Target, an aminoglycoside phosphotransferase domain-containing protein from Actinomycetes: MPSVRGVRQRPRSPRRLPRRARPDPQHRRLRDDLVVLPGLRRPECRPARRDRPAPVVNPPTERAVLRATRRCLRREALSARRVPMGRSHFVFTVELASGEHVIARITRPGRAECFAGFAYWRRQLARVGVPVPRVLSMDLTTTVLPWPIMLLEKASGDDLCNVYADLTAAEKRGVADDLLDIRDRVRSLPPGPGYGGVANYGDLRCHPHWSDVLREYFTGAIDQLTPSQRQRPAVGEIRGALRELRPEFDRIDPLPCLIDATHQNVLVHEGRVTAIVDLDEVGFGDALYPLGVARAGLLARGPEADCIEHVAAPLCVGPVRRRVFDLYSAIACLKMLAPSPLGVTGPPPVDSRIAIRLLTLLDAFAAAAAHGE

Starting minibinder: DELLTQDEVSTIVSYYLAQLTLKNEDSDDDKEIDKLYKAFKELPKKFKGKKIYLEEFEKELKKII

Co-folded model of the target and the binder:
């Protein structure tokens, strides 16, 4: 029956003679292509010890990444170049013989599940219109490289964190409107069984309360600080605010959000968002939290975060929600003072401009969260 | 005889869901694909709060794949 919407389906007319006893080639390939993972009985999926910082590690060489890309894609590749982007993974741009560019993302062997989560969530988000790069291939079992590797199409546009200061006011407003639309699309996905980042909806490792997630972020961050940083009054102020604002956290529904999305994970072109390029922590929680992170990140590198304040305004009504927003930015400042959890970057040096800026922001946000303004 | 933790079950399921997703990037309306997604998503619940023997888990997994 070839009555499909612009697609000829003469040989593919499933309703004409559905042959239930004979699987079609696509269904057979799907089941046949599901590889029993070499670690099924001993997966490298054990939870990392959260009380222990990951050592900063050297990236794989460009030559090794190039060779792994050729093997994963079964295509000729000409060069690989490291891109100093983000805190969570090593990132390389790889030029194929066709002239096409792909992105290679590489993480530690014990963290392969974050790439599995990326693939799952990318599909869910694409179904609701969120622009996430396609996954071209991955090797989570360290067959082609002694590191898990995920290969992505290279999305167009520039990193928001690199171009933000150059955007006009109208362009910042257009980016803010697109981020609002993306947030609404993400939240249209089903609610979760709990809070925090998960690899998929069947992942039972979520927390029963939003406050549990915030406490985990807080305690994990302060464990990584220097003694001098840990002794700042801001630490006590955050701890008090976490306790005092608990009724507000208990009102948060477990709706989907890009929990650790930052301005670094957004590509823009001509004042519009073109892609969300990192899904390291997708899960369920307060949609205001990733905005608190993004605000802290922009203020750490520049004089204002007006784009993010615009996006946050509908979620930040009233003085109590304002304190919650300030608390989120304070926690984000703590996390940015710590080494990355995956060991890709170390903490900023204690006398650096960025560390001094983050401490100034931390103190201001913690005081606002604890006392109001 | 070999035991799995709940975390290991969740991680194994995440790897299978990722494989299913990668092989079906452009297919939204395949009822068989959606059935497989549902089966994998529900698998950790079958073992919640129980001892998880590897052979038993493999048996349940084989019903799906």
């Amino acid at each position: 029956m070839p009555s499909v919407r612009g697609v000829r389906q003469r040989p593919r007319s499933p309703r004409r003679l559905p042959r239930r006893a004979r699987p079609d080639p696509q269904h057979r390939r799907l089941r046949d292509d599901l590889v029993v993972l070499p670690g099924l009985r001993r997966p490298e999926c054990r939870p990392a010890r959260r009380d222990r910082p990951a050592p900063v590690v050297n990236p794989p060489t460009e030559r090794a990444v190039l060779r792994a890309t050729r093997r994963c894609l079964r295509r000729e590749a000409l060069s690989a170049r490291r891109v100093p982007m983000g805190r969570s993974h090593f990132v390389f741009t790889v030029e194929l013989a066709s002239g096409e560019h792909v992105i290679a993302r590489i993480t530690r062997p014990g963290r392969a599940e974050c790439f599995a989560g990326f693939a799952y969530w990318r599909r869910q988000l694409a179904r609701v219109g969120v622009p996430v790069p396609r996954v071209l291939s991955m090797d989570l079992t360290t067959t082609v490289l002694p590191w898990p590797i995920m290969l992505l199409e290279k999305a167009s546009g520039d990193d928001l964190c690199n171009v933000y200061a150059d955007l006009t006011a109208a362009e910042k407003r257009g980016v803010a409107d697109d981020l609002l639309d993306i947030r609404d699309r993400v939240r249209s996905l089903p609610p979760g069984p709990g809070y925090g980042g998960v690899a998929n909806y069947g992942d039972l490792r979520c927390h029963p309360h939003w406050s549990d997630v915030l406490r985990e972020y807080f305690t994990g961050a302060i464990d990584q600080l220097t003694p001098s940083q840990r002794q700042r009054p801001a630490v006590g102020e955050i701890r008090g605010a976490l306790r005092e604002l608990r009724p507000e956290f208990d009102r948060i529904d477990p709706l989907p959000c890009l929990i650790d999305a930052t301005h670094q994970n957004v590509l823009v072109h001509e004042g519009r968002v073109t892609a969300i390029v990192d899904l390291d922590e997708v899960g369920f929680g307060d949609a205001l939290y990733p905005l608190g992170v993004a605000r802290a990140g922009l203020l750490a590198r520049g004089p204002e975060a007006d784009c993010i304040e615009h996006v946050a305004a509908p979620l930040c009504v009233g003085p109590v929600r304002r304190r919650v927003f300030d608390l989120y930015s304070a926690i984000a400042c703590l996390k940015m003072l710590a080494p990355s959890p995956l060991g890709v970057t170390g903490p900023p040096p204690v006398d650096s401009r960025i560390a001094i800026r983050l401490l100034t922001l931390l103190d201001a946000f913690a005081a606002a969260a604890a006392h109001g303004e | 005889d070999e035991l799995l933790t709940q975390d290991e079950v969740s991680t194994i399921v995440s790897y299978y869901l990722a494989q299913l997703t990668l092989k079906n990037e452009d297919s939204d309306d395949d009822k068989e694909i959606d059935k497989l997604y549902k089966a994998f998503k529900e698998l950790p619940k079958k073992f919640k709060g129980k001892k998880i023997y590897l052979e038993e888990f493999e048996k349940e997994l084989k019903k799906i794949i």

The target's site combines a hydrophobic surface (Leu37, Ala116, Tyr120, Met138, Leu140) with Glu113 and several arginines. The binder meets it mainly through the first two of its three helices. All structures here are models, and the effects on binding are computed estimates that no experiment has tested. Each trial makes substitutions in the best binder so far, the baseline.

Problem: Is the interaction likely to be reinforced by A18W+Q19I+Y37E?

Solution: No, likely severely undermined. In helix 1, Trp18 reaches beyond target Ala116 to Met138 and Leu140, and Ile19 settles against target Leu34. In helix 2, Glu37 trades tyrosine's hydrogen bond to target Arg123 for bonds to Tyr120 and Gln124. The binder shifts, perhaps to accommodate tryptophan's bulk.

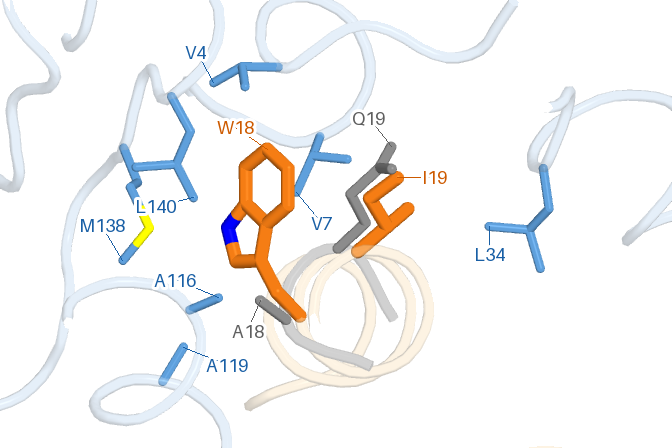
Q19I and A18W near target Leu34, Ala116 and Met138, with old side chains gray, new ones orange and target residues blue. Only one of the repeated predictions is pictured each time, with dashes for its possible hydrogen bonds; the text goes by what most predictions agree on, which may be fewer bonds.

Problem: After S10D+I65M, does the binder attach better?

Solution: No, it is predicted to attach far less well. Ser10 in helix 1 originally rests against target Arg205, and terminal Ile65 grazes target Arg31 and Leu34. The variant cannot be placed reliably, so contacts offer no explanation.

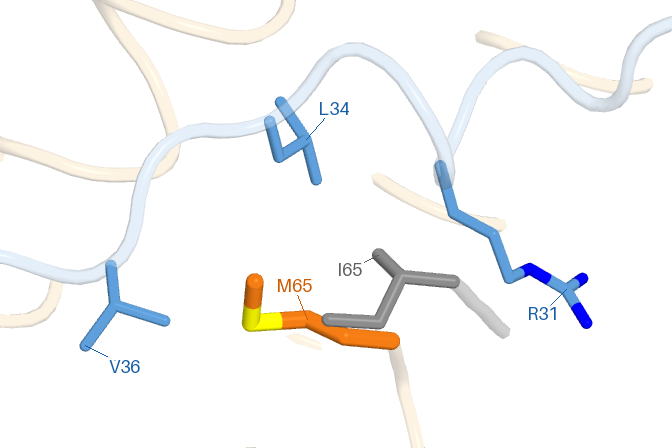
I65M with target Arg31, Leu34 and Val36.

Problem: Does N24Y+D30Y+K45N leave binding intact?

Solution: No, it badly impairs predicted binding. At the end of helix 1, Tyr24 loses asparagine's contact with target Leu30 and the backbone hydrogen bond to Arg123. In helix 2, Tyr30 picks up that arginine, while position 45 still skims target Leu204. The binder moves, and no single cause can be isolated.

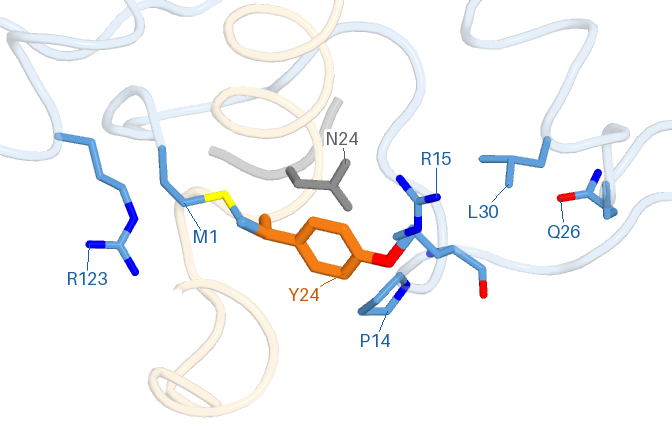
N24Y with target Leu30 and Arg123.

Problem: Should L17Q+A18P go into the affinity-maturation round?

Solution: No; it is expected to undermine binding severely. Baseline Leu17 lies against target Tyr120 and Asn200, and Ala18 against target Ala116, but the variant finds no dependable placement. Proline may disrupt helix 1, and glutamine may weaken hydrophobic packing.

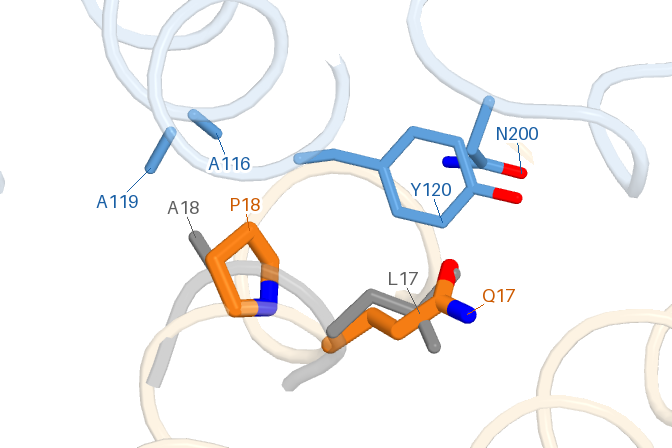
A18P and L17Q, overlaid on the baseline pose, with target Ala116, Tyr120 and Asn200.

Problem: Is D26A+E32L+I33M likely to reinforce the interaction?

Solution: No, it likely stays much as it is. Ala26 gives up a loop salt bridge to target Arg134. In helix 2, Leu32 only brushes target Leu30, but Met33 gains contact with target Arg123. Gains and losses may cancel.

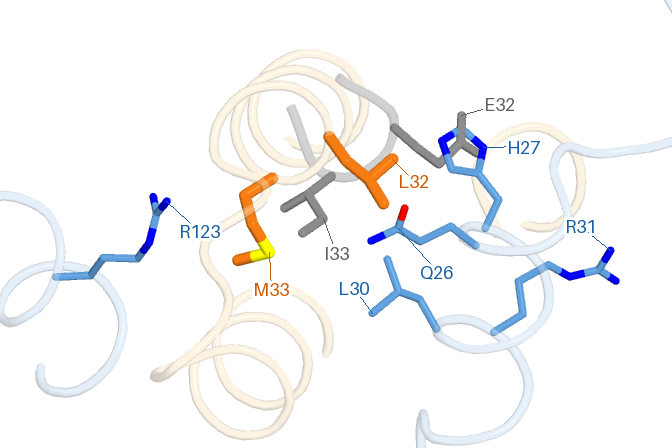
E32L and I33M with target His27, Leu30 and Arg123.

Problem: Does the binder attach better with D1E+D30Y?

Solution: Yes, it is predicted to, and this becomes the baseline. Asp30 has no steady partner, whereas Tyr30 lies against target Arg127; aromatic rings stack well on arginine. Position 1 stays unengaged, and a shift brings binder Tyr16 onto target Val36. Tyr30 plausibly helps, though it does not rescue the earlier N24Y+D30Y+K45N.

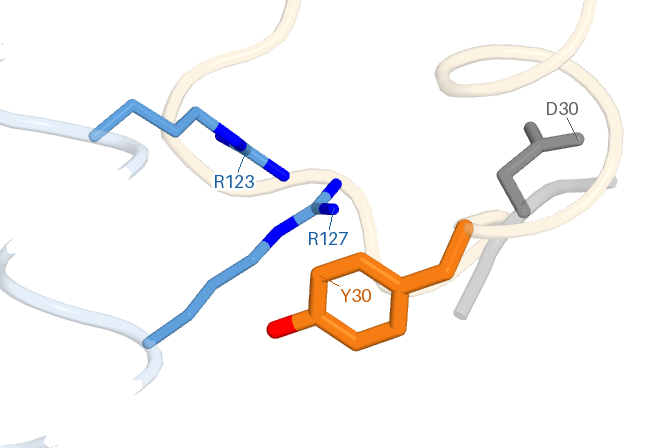
D30Y with target Arg123 and Arg127, the old binder overlaid on the new pose.

Problem: Does binding survive Q6N+L17M+K31D intact?

Solution: No, modelled binding drops sharply. In helix 1, Asn6 moves onto target Leu204 and Met17 keeps leucine's partners. Position 31 in helix 2 remains unengaged. Elsewhere, binder Leu3 and Glu8 lose their bonds to target Arg42, which may contribute.

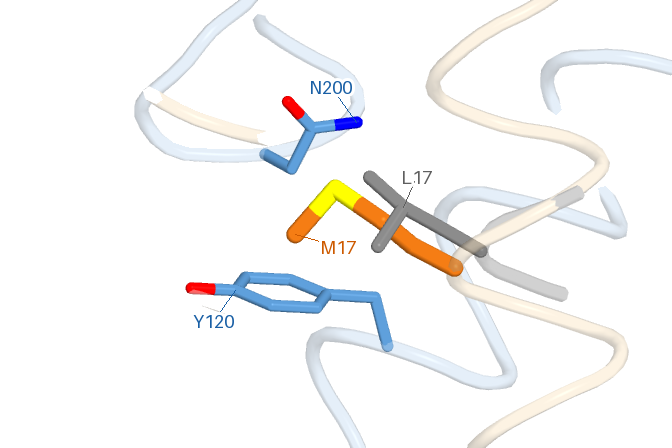
L17M with target Tyr120 and Asn200.

Problem: Does L22Y+K41I+E58L belong in affinity maturation?

Solution: Yes; it boosts predicted binding and becomes the baseline. Tyr22 in helix 1 keeps target Val135 and Met138 and adds Ser137. Ile41 in helix 2 keeps target Tyr201 and Gly202 and adds Tyr120. Leu58 in helix 3 has no steady partner here. Broader packing may outweigh the salt bridges lost to target Arg42.

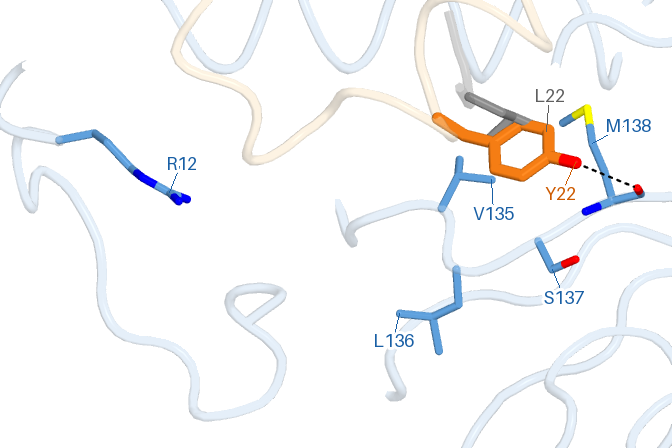
L22Y with target Val135, Ser137 and Met138.

Problem: Is the interaction likely to be strengthened by L3H+Q6N+T21A?

Solution: No, likely left as is. Position 3 stays free, Asn6 lets go of target Leu204, and Ala21 in helix 1 keeps target Arg123 while losing Ala119. Those contacts may be dispensable, or offset by gains such as binder Lys23 meeting target Asp33.

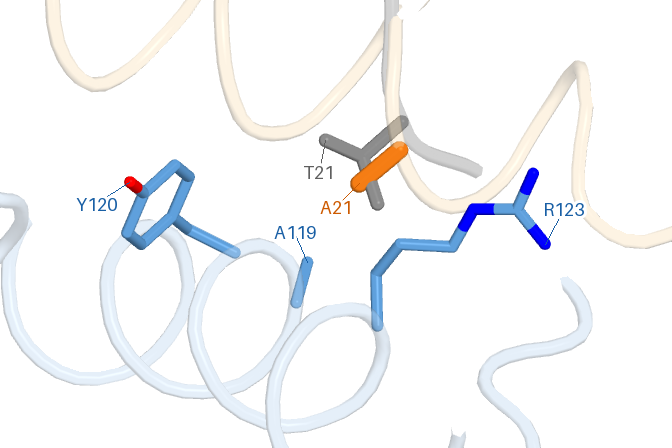
T21A with target Ala119, Tyr120 and Arg123.

Problem: After Q6N+N24Y, does the binder hold on better?

Solution: No, it is expected to hold less well. Asn6 again loses target Leu204, while position 24 goes from skimming target Arg123 to touching Leu30 and hydrogen-bonding to Asp33. These contacts do not readily explain the decline.

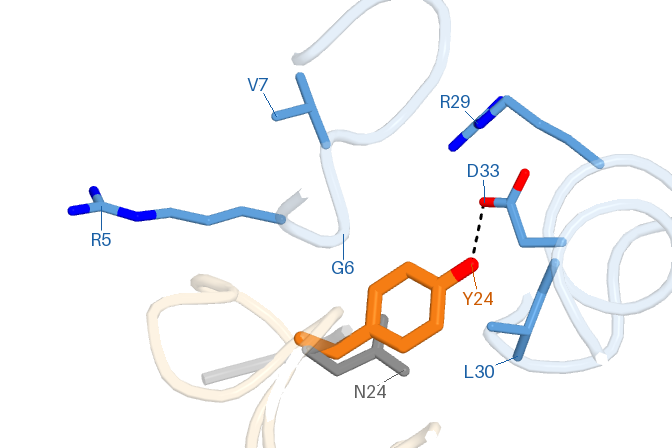
N24Y with target Leu30 and Asp33.

Problem: Does E2K+D28Y+I64K preserve binding?

Solution: No, it impairs computed binding. Lys2 replaces a salt bridge to target Arg41 with a positive charge that may be repelled. Loop residue Tyr28 gains target Pro18, and position 64 in helix 3 has no steady contact before or after.

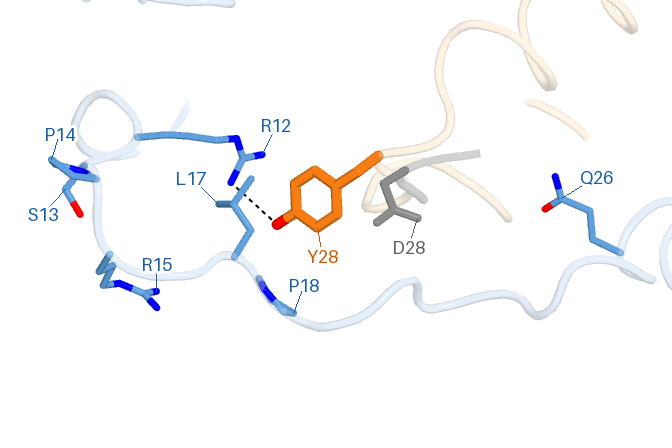
D28Y with target Pro14, Arg15 and Pro18.

Problem: Should S10W+D26Y+I33E advance to affinity maturation?

Solution: No; predicted binding suffers greatly. Trp10 finds no partner, and Tyr26 forfeits the salt bridge to target Arg134, although Glu33 forms one with target Arg123. The binder shifts and its Tyr15 leaves target Ala112 and Ala116, possibly a costly loss of central packing.

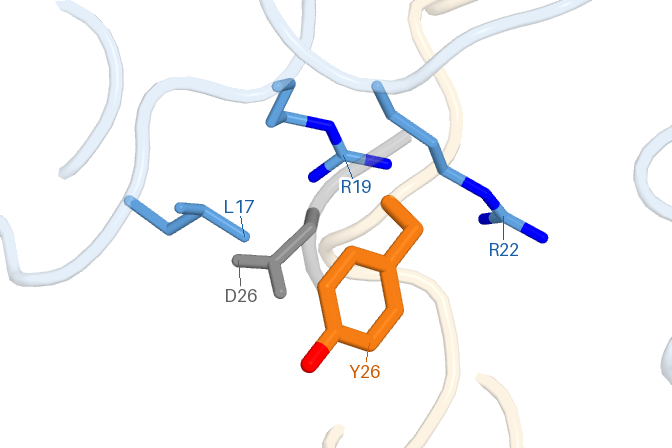
D26Y with target Leu17, Arg19 and Arg22, the old binder overlaid on the new pose.

Problem: Is E2F+T21A+K59D likely to reinforce the interaction?

Solution: Yes, likely reinforced, giving a new baseline. Phe2 lies against target Arg41 in place of the salt bridge, Ala21 again keeps target Arg123 but not Ala119, and position 59 in helix 3 stays unengaged. Another aromatic–arginine pairing may help, but its effect is not isolated.

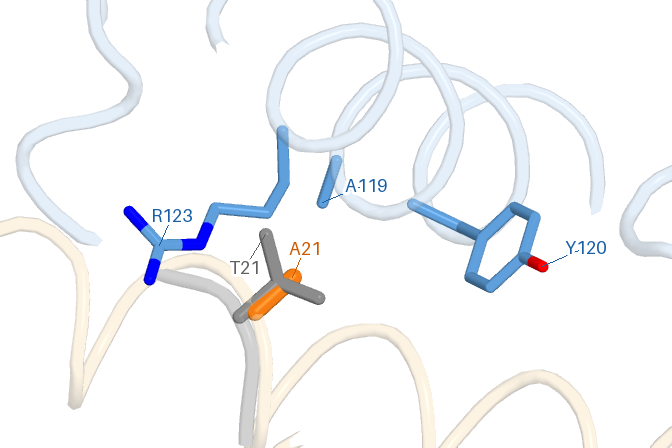
T21A beside target Ala119, Tyr120 and Arg123.

Problem: Does L17M+I33V make the binder attach better?

Solution: No, modelled attachment is far weaker. Met17 retains target Tyr120 and Asn200, but the shorter Val33 loses target Leu30. The binder shifts, pulling its Tyr16 off target Val36 and Leu37. Flexible methionine may seat helix 1 less well than leucine does.

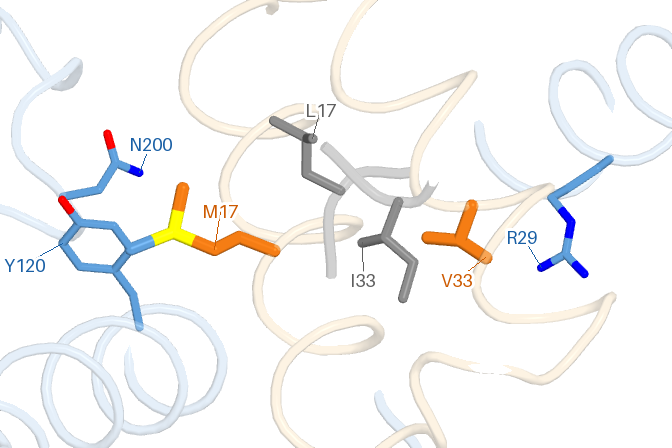
L17M and I33V with target Arg29, Tyr120 and Asn200, the old binder overlaid on the new pose.

Problem: Does Q6N+N24Y+D28E leave binding intact?

Solution: Yes, predicted binding is essentially untouched. Tyr24 keeps target Leu30 and adds hydrogen bonds to its backbone and to target Asp33, while Asn6 and Glu28 make no lasting contact. Binder Ser14 loses its hydrogen bond to target Glu113, perhaps offsetting the gain.

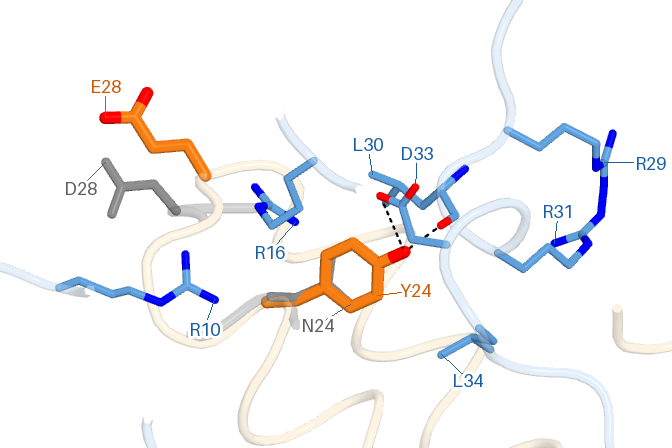
N24Y and D28E with target Leu30 and Asp33.

Problem: Should affinity maturation include E8V+Y37F?

Solution: No; it is expected to weaken binding greatly. Val8 in helix 1 loses the salt bridge to target Arg46, while Phe37 keeps target Tyr120 but lacks tyrosine's hydroxyl. Binder Tyr16 and Gln19 also lose contacts along the target's Val35–Leu37 loop, suggesting that the substitutions unseat helix 1.

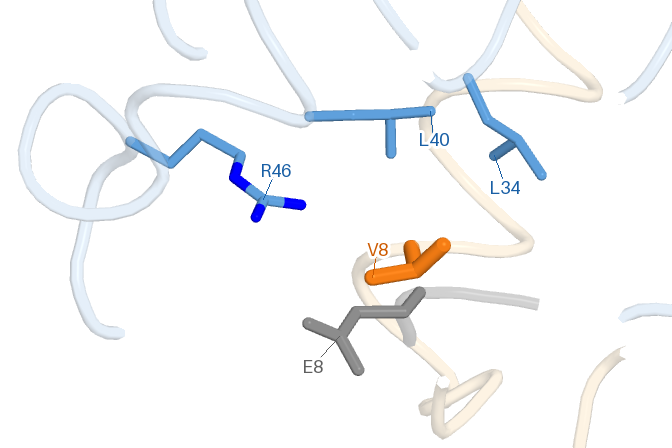
E8V with target Leu34, Leu40 and Arg46, the old binder overlaid on the new pose.

The best design carries D1E+E2F+T21A+L22Y+D30Y+K41I+E58L+K59D and is predicted to bind far better than the start, with a confidently modelled interface.

Final sequence: EFLLTQDEVSTIVSYYLAQLAYKNEDSDDYKEIDKLYKAFIELPKKFKGKKIYLEEFLDELKKII

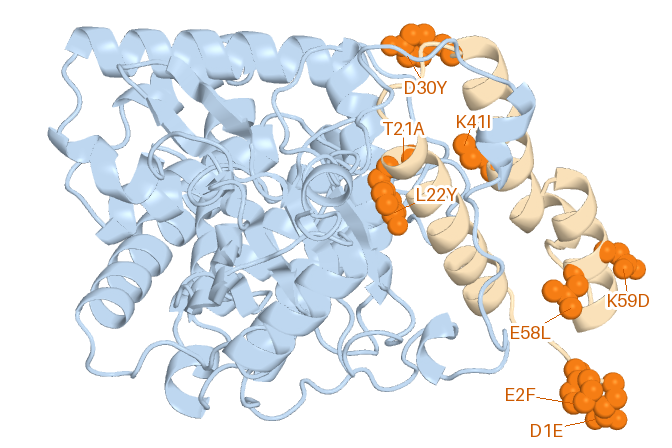
The final complex, with the target pale blue, the binder pale orange and side chains that differ from the start as orange spheres.

The predictions favor a binder whose first helix carries the interface. There, Tyr15 covers target Leu37, Ala112, Ala116 and Leu140, small Ala18 sits against target Ala116, and Leu17 meets target Tyr120. Polar side chains support this packing: Thr11 and Ser14 hydrogen-bond to target Glu113, and Tyr16 and Gln19 to the backbone of the target's Val35–Leu37 loop.

Around that core, the favored design meets arginines with acids or rings. Binder Glu8, Glu25, Asp26 and Asp34 pair with target Arg46, Arg122, Arg134 and Arg127 respectively, while Phe2 and Tyr30 lie against target Arg41 and Arg127. Aromatic Tyr22 and aliphatic Ile41 widen the binder's packing.

Because every substitution comes in a group, individual lessons remain inferences. Still, the predictions argue against replacing the binder's Leu17 or Tyr37, putting bulk or proline at 18, putting acid or bulk at 10, removing the acid at 8, or placing a positive charge at 2.